# A minibinder against an organic solvent tolerance-like N-terminal domain

The target, an organic solvent tolerance-like N-terminal domain-containing protein from Campylobacterales: MKLISFLLPLSMLVLSAEELKVISDNFQGDQQKGISVFTGNVKTTKGQDELNASKVTIYTDINKKPLKYVAEGDVSFYIVTELKEVYKGKSLIAVYYPNESEYHFYKKVDLIRVDDYRRVRGDKVIVNTIKGQATAESIKGEPVIMTFTLEEKKPKSPAK

The starting binder, 63 residues long: NPRVEIVLTEEQIKAALEAAKKQRREYRKQNGIDDDDGDIDSDEFGIGVLLQLIYAAVQLLLQ

Predicted structure:
């Protein structure tokens, strides 16, 4: 008597739709000037990630490559990394230079890495994610300038 | 009150992020910016990811 194995099929196909959604009151774009602007209650979401501002401007070069992003007006964000690290931030202005991997935050800056209580506050904070460096400048009466290195997967030499 | 709403699918997100990585590598090579084995795919401040995807949304609006 032959037994026929019935393969239990089914890898459950887990459909995880992770859409990006951008909402605003208005959009204007000018490809000849290389300027595109979302204005009014700009909200961007992707999964648990969120970026909010009153205005987001995108500057492109003559070849339509992005050079600079500017978010301004009550900027806030909430980011969860693949490692489940949570970053929250606020400022009046945030600028991103994609070619340099560099972020500039200006005015009432408050950046928090929630899982290890790291916090940076100041009037100007610059973060470069490839160099793994951050600097902060404070205004009168504000907390200390804090510098940290954003190291990633760099092996350490064994101790002697 | 009309409202601007753009949604990118997972495929559009992947394509946009790959294009952005290619552009950054090309720009850095052309300008002599060479880091040690820095991983530009790392997403330590993912707001740059969201901003780059906002540009992908602009491309849809301007088609």
């Amino acid at each position: 008597m032959k037994l026929i194995s019935f393969l239990l099929p089914l890898s459950m196909l887990v459909l995880s739709a992770e859409e990006l959604k951008v909402i605003s009151d208005n959009f204007q774009g000018d490809q000849q000037k290389g300027i595109s602007v979302f204005t009014g209650n700009v909200k961007t979401t992707k999964g648990q990630d969120e970026l909010n501002a009153s205005k987001v401007t995108i500057y492109t070069d003559i070849n339509k490559k992005p050079l600079k992003y500017v978010a301004e007006g009550d900027v806030s964000f909430y980011i969860v990394t693949e490692l489940k690290e949570v970053y929250k931030g606020k400022s009046l202005i945030a600028v991103y230079y994609p070619n340099e991997s560099e972020y500039h935050f200006y005015k009432k800056v408050d950046l928090i890495r929630v899982d290890d209580y790291r916090r940076v506050r100041g009037d100007k904070v610059i973060v470069n994610t490839i160099k793994g460096q951050a600097t902060a400048e404070s205004i009168k009466g504000e907390p200390v300038i804090m510098t940290f290195t954003l190291e990633e997967k760099k092996p350490k030499s064994p101790a002697k | 009150n009309p409202r601007v709403e753009i949604v990118l699918t997972e495929e559009q997100i992947k394509a946009a992020l790959e294009a952005a990585k290619k552009q950054r590598r090309e720009y850095r090579k052309q300008n002599g910016i060479d880091d040690d084995d820095g991983d530009i795919d790392s997403d330590e401040f993912g707001i740059g990811v969201l901003l780059q995807l906002i540009y992908a949304a602009v491309q849809l609006l301007l088609q």

The site is formed mostly by target strands. Binder V4, I6 and L8 pair through their backbones with target S24, V22 and L20. Binder helix 3 lies along a largely hydrophobic surface that includes target F27, F38, L51, Y69, F77 and Y96, while helix 1 reaches target K65, N99 and E100. All structures are predicted, and each replacement's effect is judged from those predictions rather than measured.

## The middle of helix 3

The first mutant, L51K, replaces a binder leucine that rests against target L51, Y69 and Y96. It scores far below the starting design and is dropped. The prediction no longer places the binder with confidence, plausibly because a charged amine is costly to bury among these side chains.

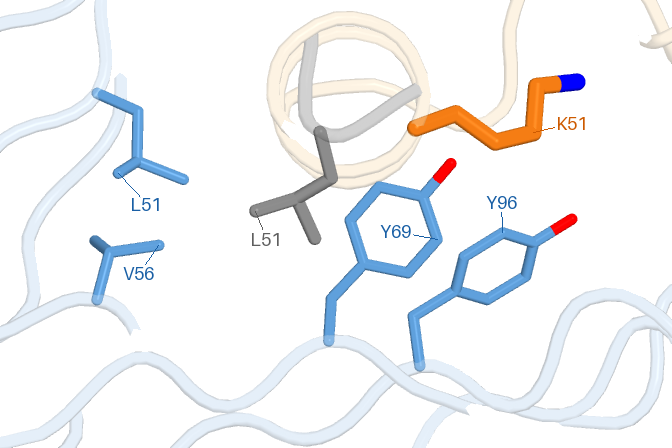
Binder replacement L51K with target L51, V56, Y69 and Y96; in the close-ups, the old side chain is gray, the new one orange and target residues blue. Dashes in these pictures mark polar contacts in a single prediction; the discussion ignores those that don't recur across predictions.

L51F puts an aromatic ring in place of the same leucine. It is computed to be favorable and becomes the best design so far. The phenylalanine keeps the leucine's partners and adds target A71, although binder R24 and G48 lose hydrogen bonds to target S101 and Y103. The ring probably fills the hydrophobic pocket more completely.

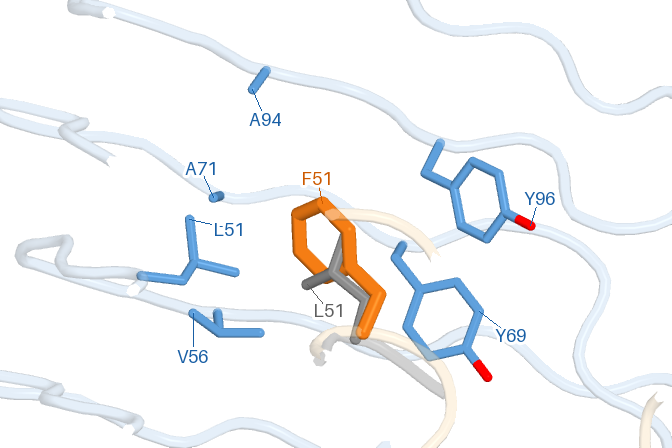
Binder replacement L51F with target L51, Y69, A71 and Y96.

F51W enlarges that ring, which lies among target L51, Y69, A71 and Y96. The replacement is expected to hurt, so F51 stays. Tryptophan touches target A94 instead of A71, and nearby binder I54 loses contact with target V56. The pocket seems to have a size limit, beyond which neighboring packing is disturbed.

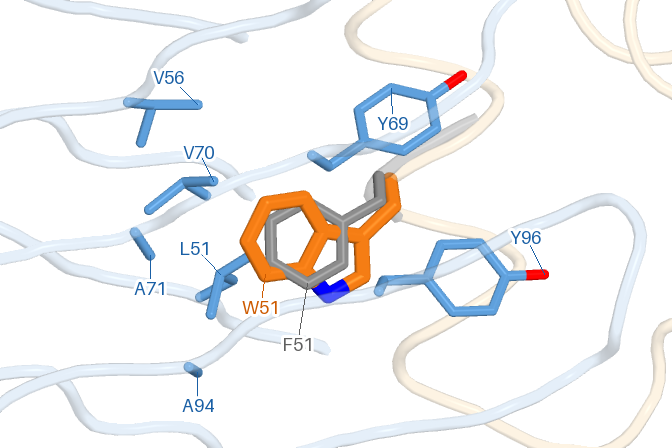
Binder replacement F51W with target L51, Y69, A71, A94 and Y96.

## The paired strand and the flanking contacts

In R3Q/E5Q/S42V, binder R3 only grazes target I23, S24 and D25, E5 lies against target K21 and I23, and S42 in helix 2 has no lasting contact. The mutant scores level with the best design so far and is not kept. Q3 rests on target I23, Q5 retains the glutamate's partners, and V42 stays clear of the target. Strand pairing is a backbone interaction, which may explain why these charges appear dispensable.

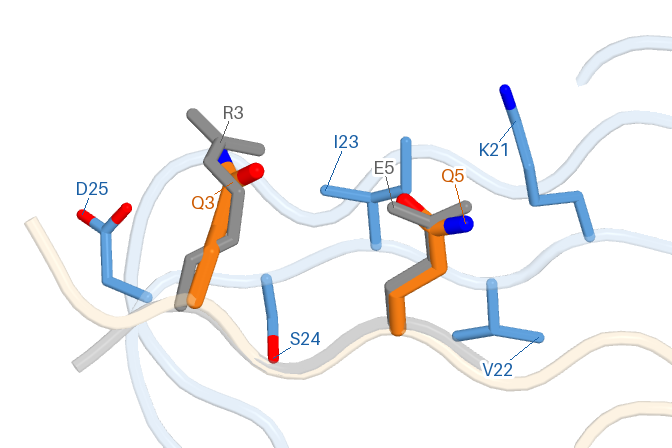
Binder replacements R3Q/E5Q with target K21, I23, S24 and D25.

Y55S shortens a helix 3 tyrosine that contacts target I58, T60, P66 and Y69 and hydrogen-bonds to the backbone of target K64. It is predicted to be harmful and is set aside. Serine reaches only P66 and Y69, so either the lost ring packing or the lost hydrogen bond could be responsible.

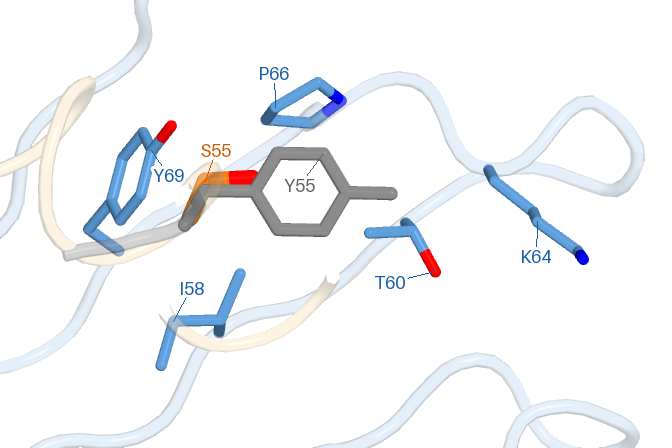
Binder replacement Y55S with target I58, T60, K64, P66 and Y69.

E5P/Y27H/L62D alters three separate regions. Binder E5 touches target K21 and I23, Y27 touches target N99 and hydrogen-bonds to E100, and L62 lies on target F27 and Q31. The combination is computed to be strongly unfavorable and is discarded. H27 preserves the tyrosine's contacts, but D62 gives up the packing for a hydrogen bond to Q31. P5 touches only I23, and neighboring binder V4 loses its backbone pairing with target S24 and its contacts with N26 and F27. Proline may distort the strand, and aspartate is a poor partner for an aromatic ring, but the mutant cannot apportion the blame.

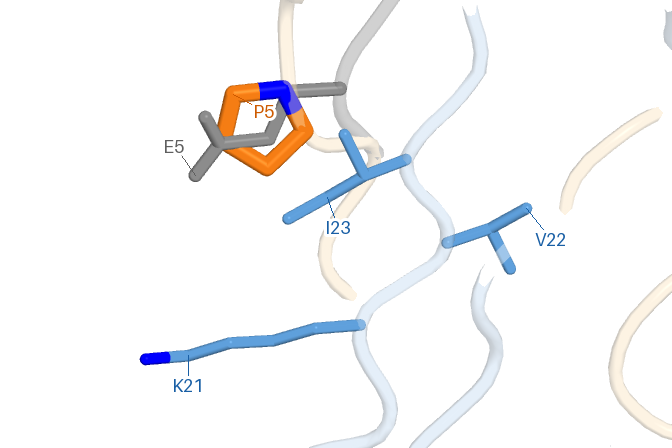
Binder replacement E5P with target K21, V22 and I23.

Y27W changes only the helix 1 tyrosine that meets target N99 and E100. It scores above the best design so far and is carried forward with F51. Tryptophan forgoes the hydrogen bond to E100 and lies against both residues. Binder R28 gains a hydrogen bond to the backbone of target N99, and G48 regains its bond to target Y103. The broader ring may seat helix 1 more snugly on this polar patch.

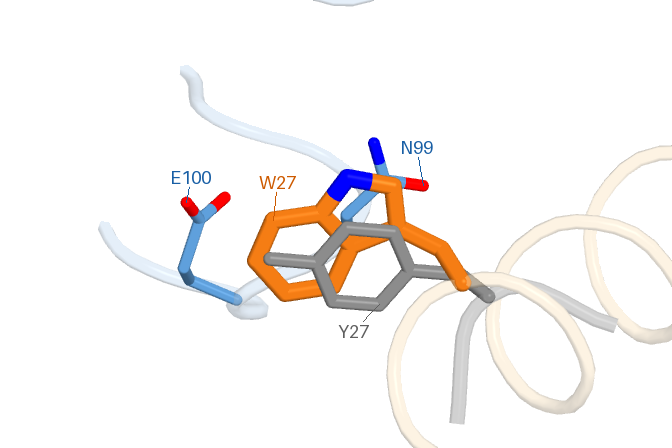
Binder replacement Y27W with target N99 and E100.

Y55F removes the hydroxyl that bonds to the backbone of target K64, while retaining the ring that lies on I58, T60, P66 and Y69. It is predicted to be harmless, though no improvement, and Y55 remains. Phenylalanine still contacts T60, P66 and Y69. Set beside the serine result, this suggests that the ring matters more than the hydrogen bond.

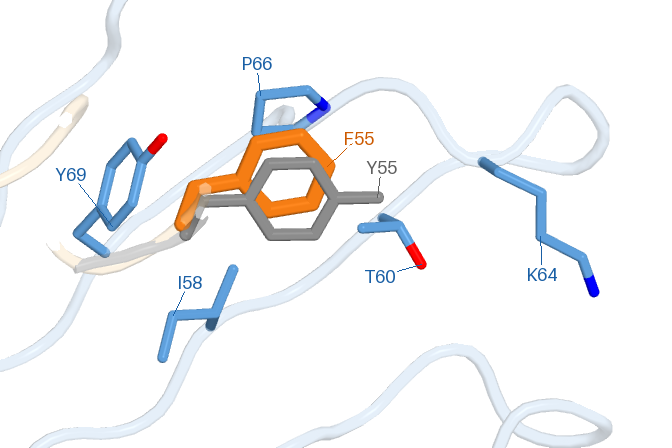
Binder replacement Y55F with target I58, T60, K64, P66 and Y69.

Q52N shortens a binder glutamine that leans on target Y96. The mutant scores about the same as the best design so far and is not adopted. Asparagine hydrogen-bonds to target Y69 instead, while binder R24 loses hydrogen bonds to target Y96 and the P98 backbone. These polar contacts seem to rearrange at little net cost.

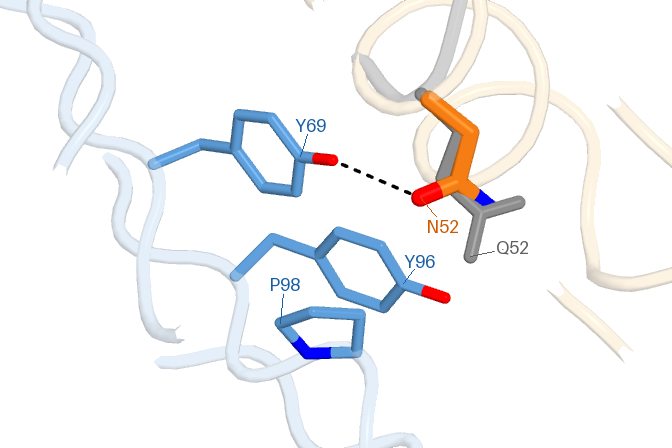
Binder replacement Q52N with target Y69, Y96 and P98.

E18A removes a charge from helix 1 at a position with no consistent target contact. It is expected neither to help nor to hurt, and is left out. Alanine makes no contact either, as fits a position outside the interface.

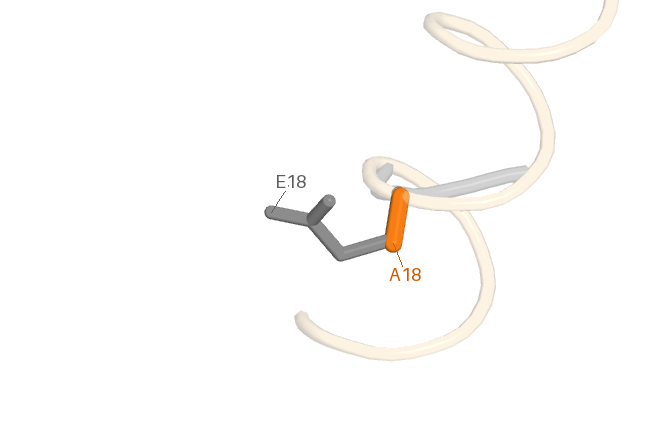
Binder replacement E18A, with no target residue near enough to be drawn.

## The hydrophobic face of helix 3

I47L/L50I/I54M reshapes three nonpolar binder side chains. I47 contacts target L51, F77, I79 and Y103; L50 contacts target T44, D49, E50 and L51; and I54 contacts target F38, T44, V56 and I58. The set is predicted to be helpful, and all three replacements join the best design so far. L47 adds target F105, I50 keeps the same partners, and M54 reaches target V22 in place of I58. Binder F45 and V49 also pick up target I79 and K46, respectively. A closer overall fit is the likely explanation, though no single replacement can be credited.

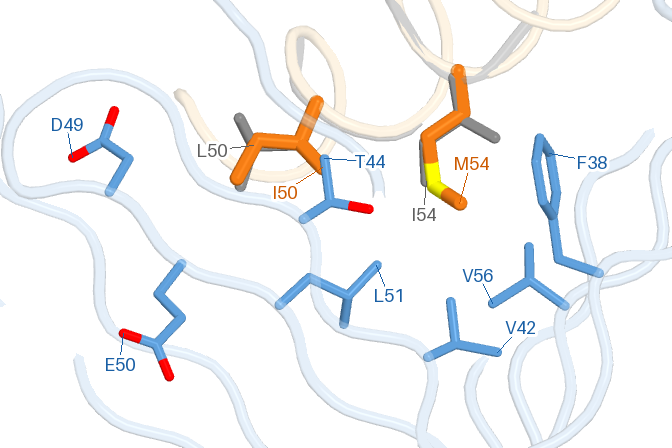
Binder replacements L50I/I54M with target F38, T44, D49, E50, L51 and V56.

## The rim of the site

R3K exchanges one positive side chain for another near the binder's N terminus, where the arginine now rests on target I23. Its computed effect is neutral, and R3 is retained. Lysine merely brushes target S24 and D25, so the contact with I23 probably contributes little.

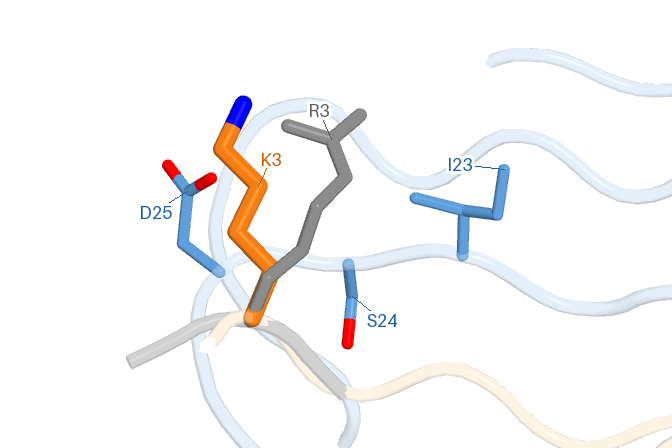
Binder replacement R3K with target I23, S24 and D25.

E26W replaces a helix 1 glutamate that only skims target K65. It scores on a par with the best design so far and is not taken up. The tryptophan finds no steady partner, suggesting that bulk is of little use where it has no target surface to cover.

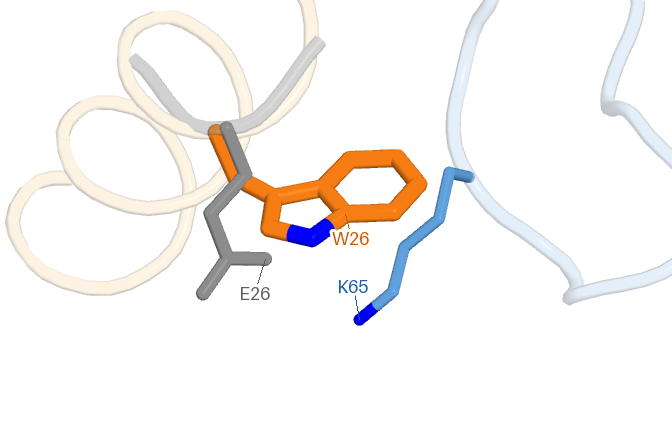
Binder replacement E26W with target K65.

Y55F is tested again, now with the reshaped helix 3, where the tyrosine still contacts target I58, T60, P66 and Y69 and bonds to the K64 backbone. It is again predicted to be harmless, and the tyrosine stays. Phenylalanine keeps all the ring contacts, supporting the inference that the hydroxyl is optional.

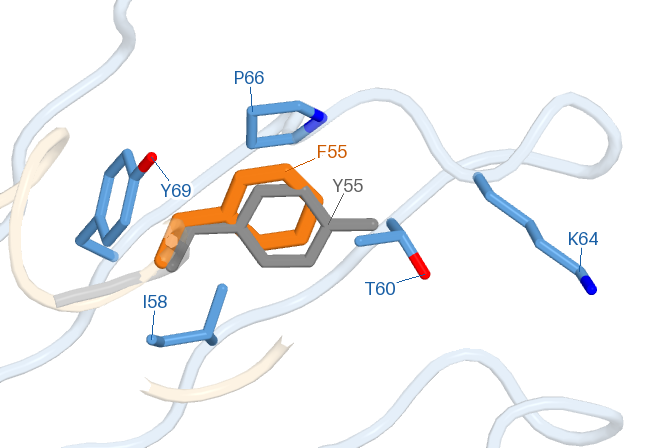
Binder replacement Y55F with target I58, T60, K64, P66 and Y69.

Q23R lengthens and charges a binder side chain that lies along target K65. The mutant scores much like the best design so far and is not retained. Arginine touches target P66 as well as K65, but the extra contact at this edge appears to add little.

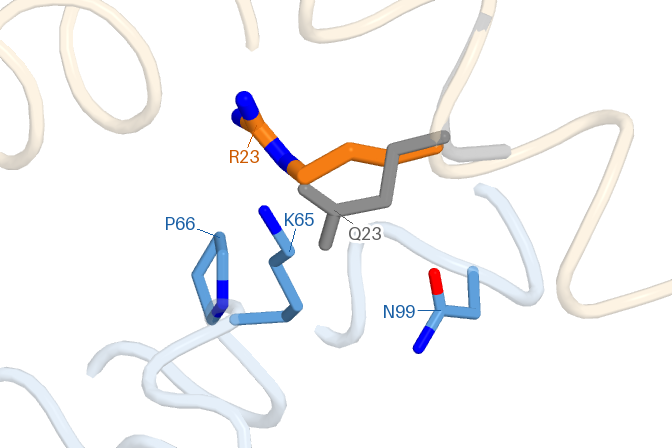
Binder replacement Q23R with target K65, P66 and N99.

## Binder positions 47 and 53

L47D puts a carboxylate where the binder leucine sits among target L51, F77, I79, Y103 and F105. It is expected to hurt severely and is rejected. In the new model, aspartate is away from that cluster, hydrogen-bonding to target Y96, S101 and T129. The cluster probably cannot accommodate a charge, and the new bonds do not appear to compensate for the lost packing.

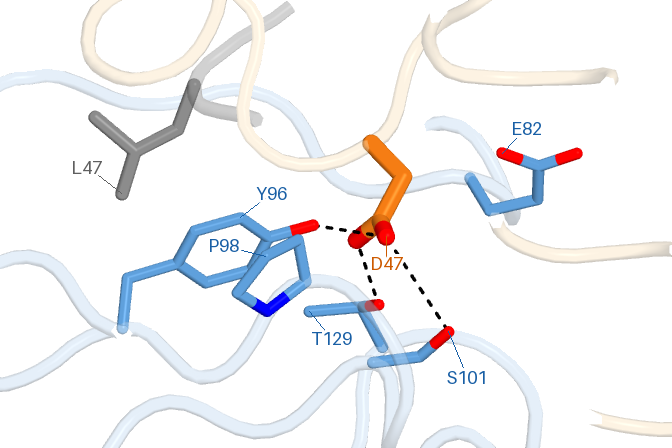
Binder replacement L47D, with the old binder overlaid on the new pose, shown with target Y96, S101 and T129.

L53Q makes a polar residue of the binder leucine that contacts target L20 and K46. It is computed to be unfavorable, so L53 is kept. Glutamine touches the same residues, and the contacts alone do not readily explain the result. Its amide may be a poorer match for L20 and the aliphatic stem of K46.

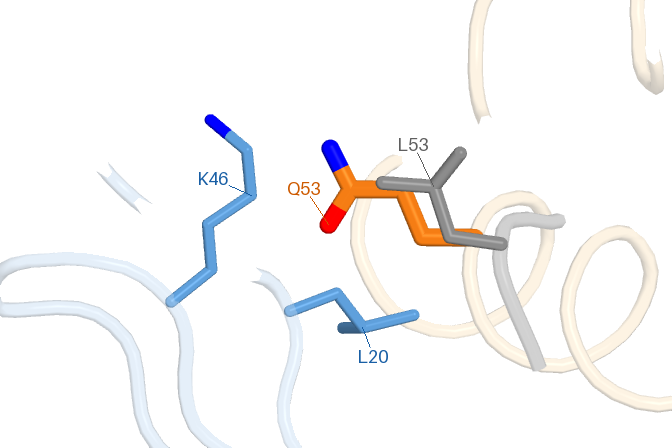
Binder replacement L53Q with target L20 and K46.

## The complete interface

The best design overall carries Y27W/I47L/L50I/L51F/I54M. It scores far above the starting design, and its interface is predicted with confidence.

Its sequence is: NPRVEIVLTEEQIKAALEAAKKQRREWRKQNGIDDDDGDIDSDEFGLGVIFQLMYAAVQLLLQ

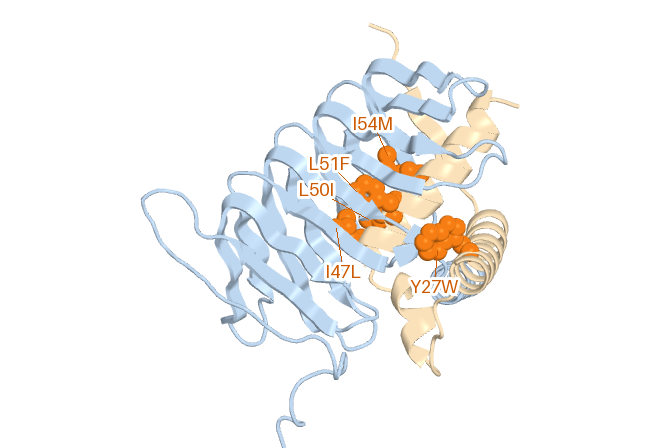
The final complex, with the target pale blue, the binder pale orange and side chains that differ from the start as orange spheres.

The predictions favor a binder that pairs a strand with target L20, V22 and S24 and lays a hydrophobic helix across the adjoining surface. Binder position 47 calls for an aliphatic side chain against target F77, I79, Y103 and F105, and L47, I50 and M54 are favored as a set. Phenylalanine fits position 51, between target L51, Y69, A71 and Y96, better than leucine or tryptophan. Position 53 prefers leucine to glutamine, position 55 takes an aromatic ring with or without a hydroxyl, and position 27 prefers tryptophan to tyrosine against target N99 and E100.

The replacements tried at binder positions 3, 18, 23, 26, 42 and 52 make little predicted difference. The predictions argue most strongly against a charge at 47 or 51, and against combining a strand proline at 5 with histidine at 27 and aspartate at 62. They also disfavor overfilling the pocket at 51 or stripping the ring from 55.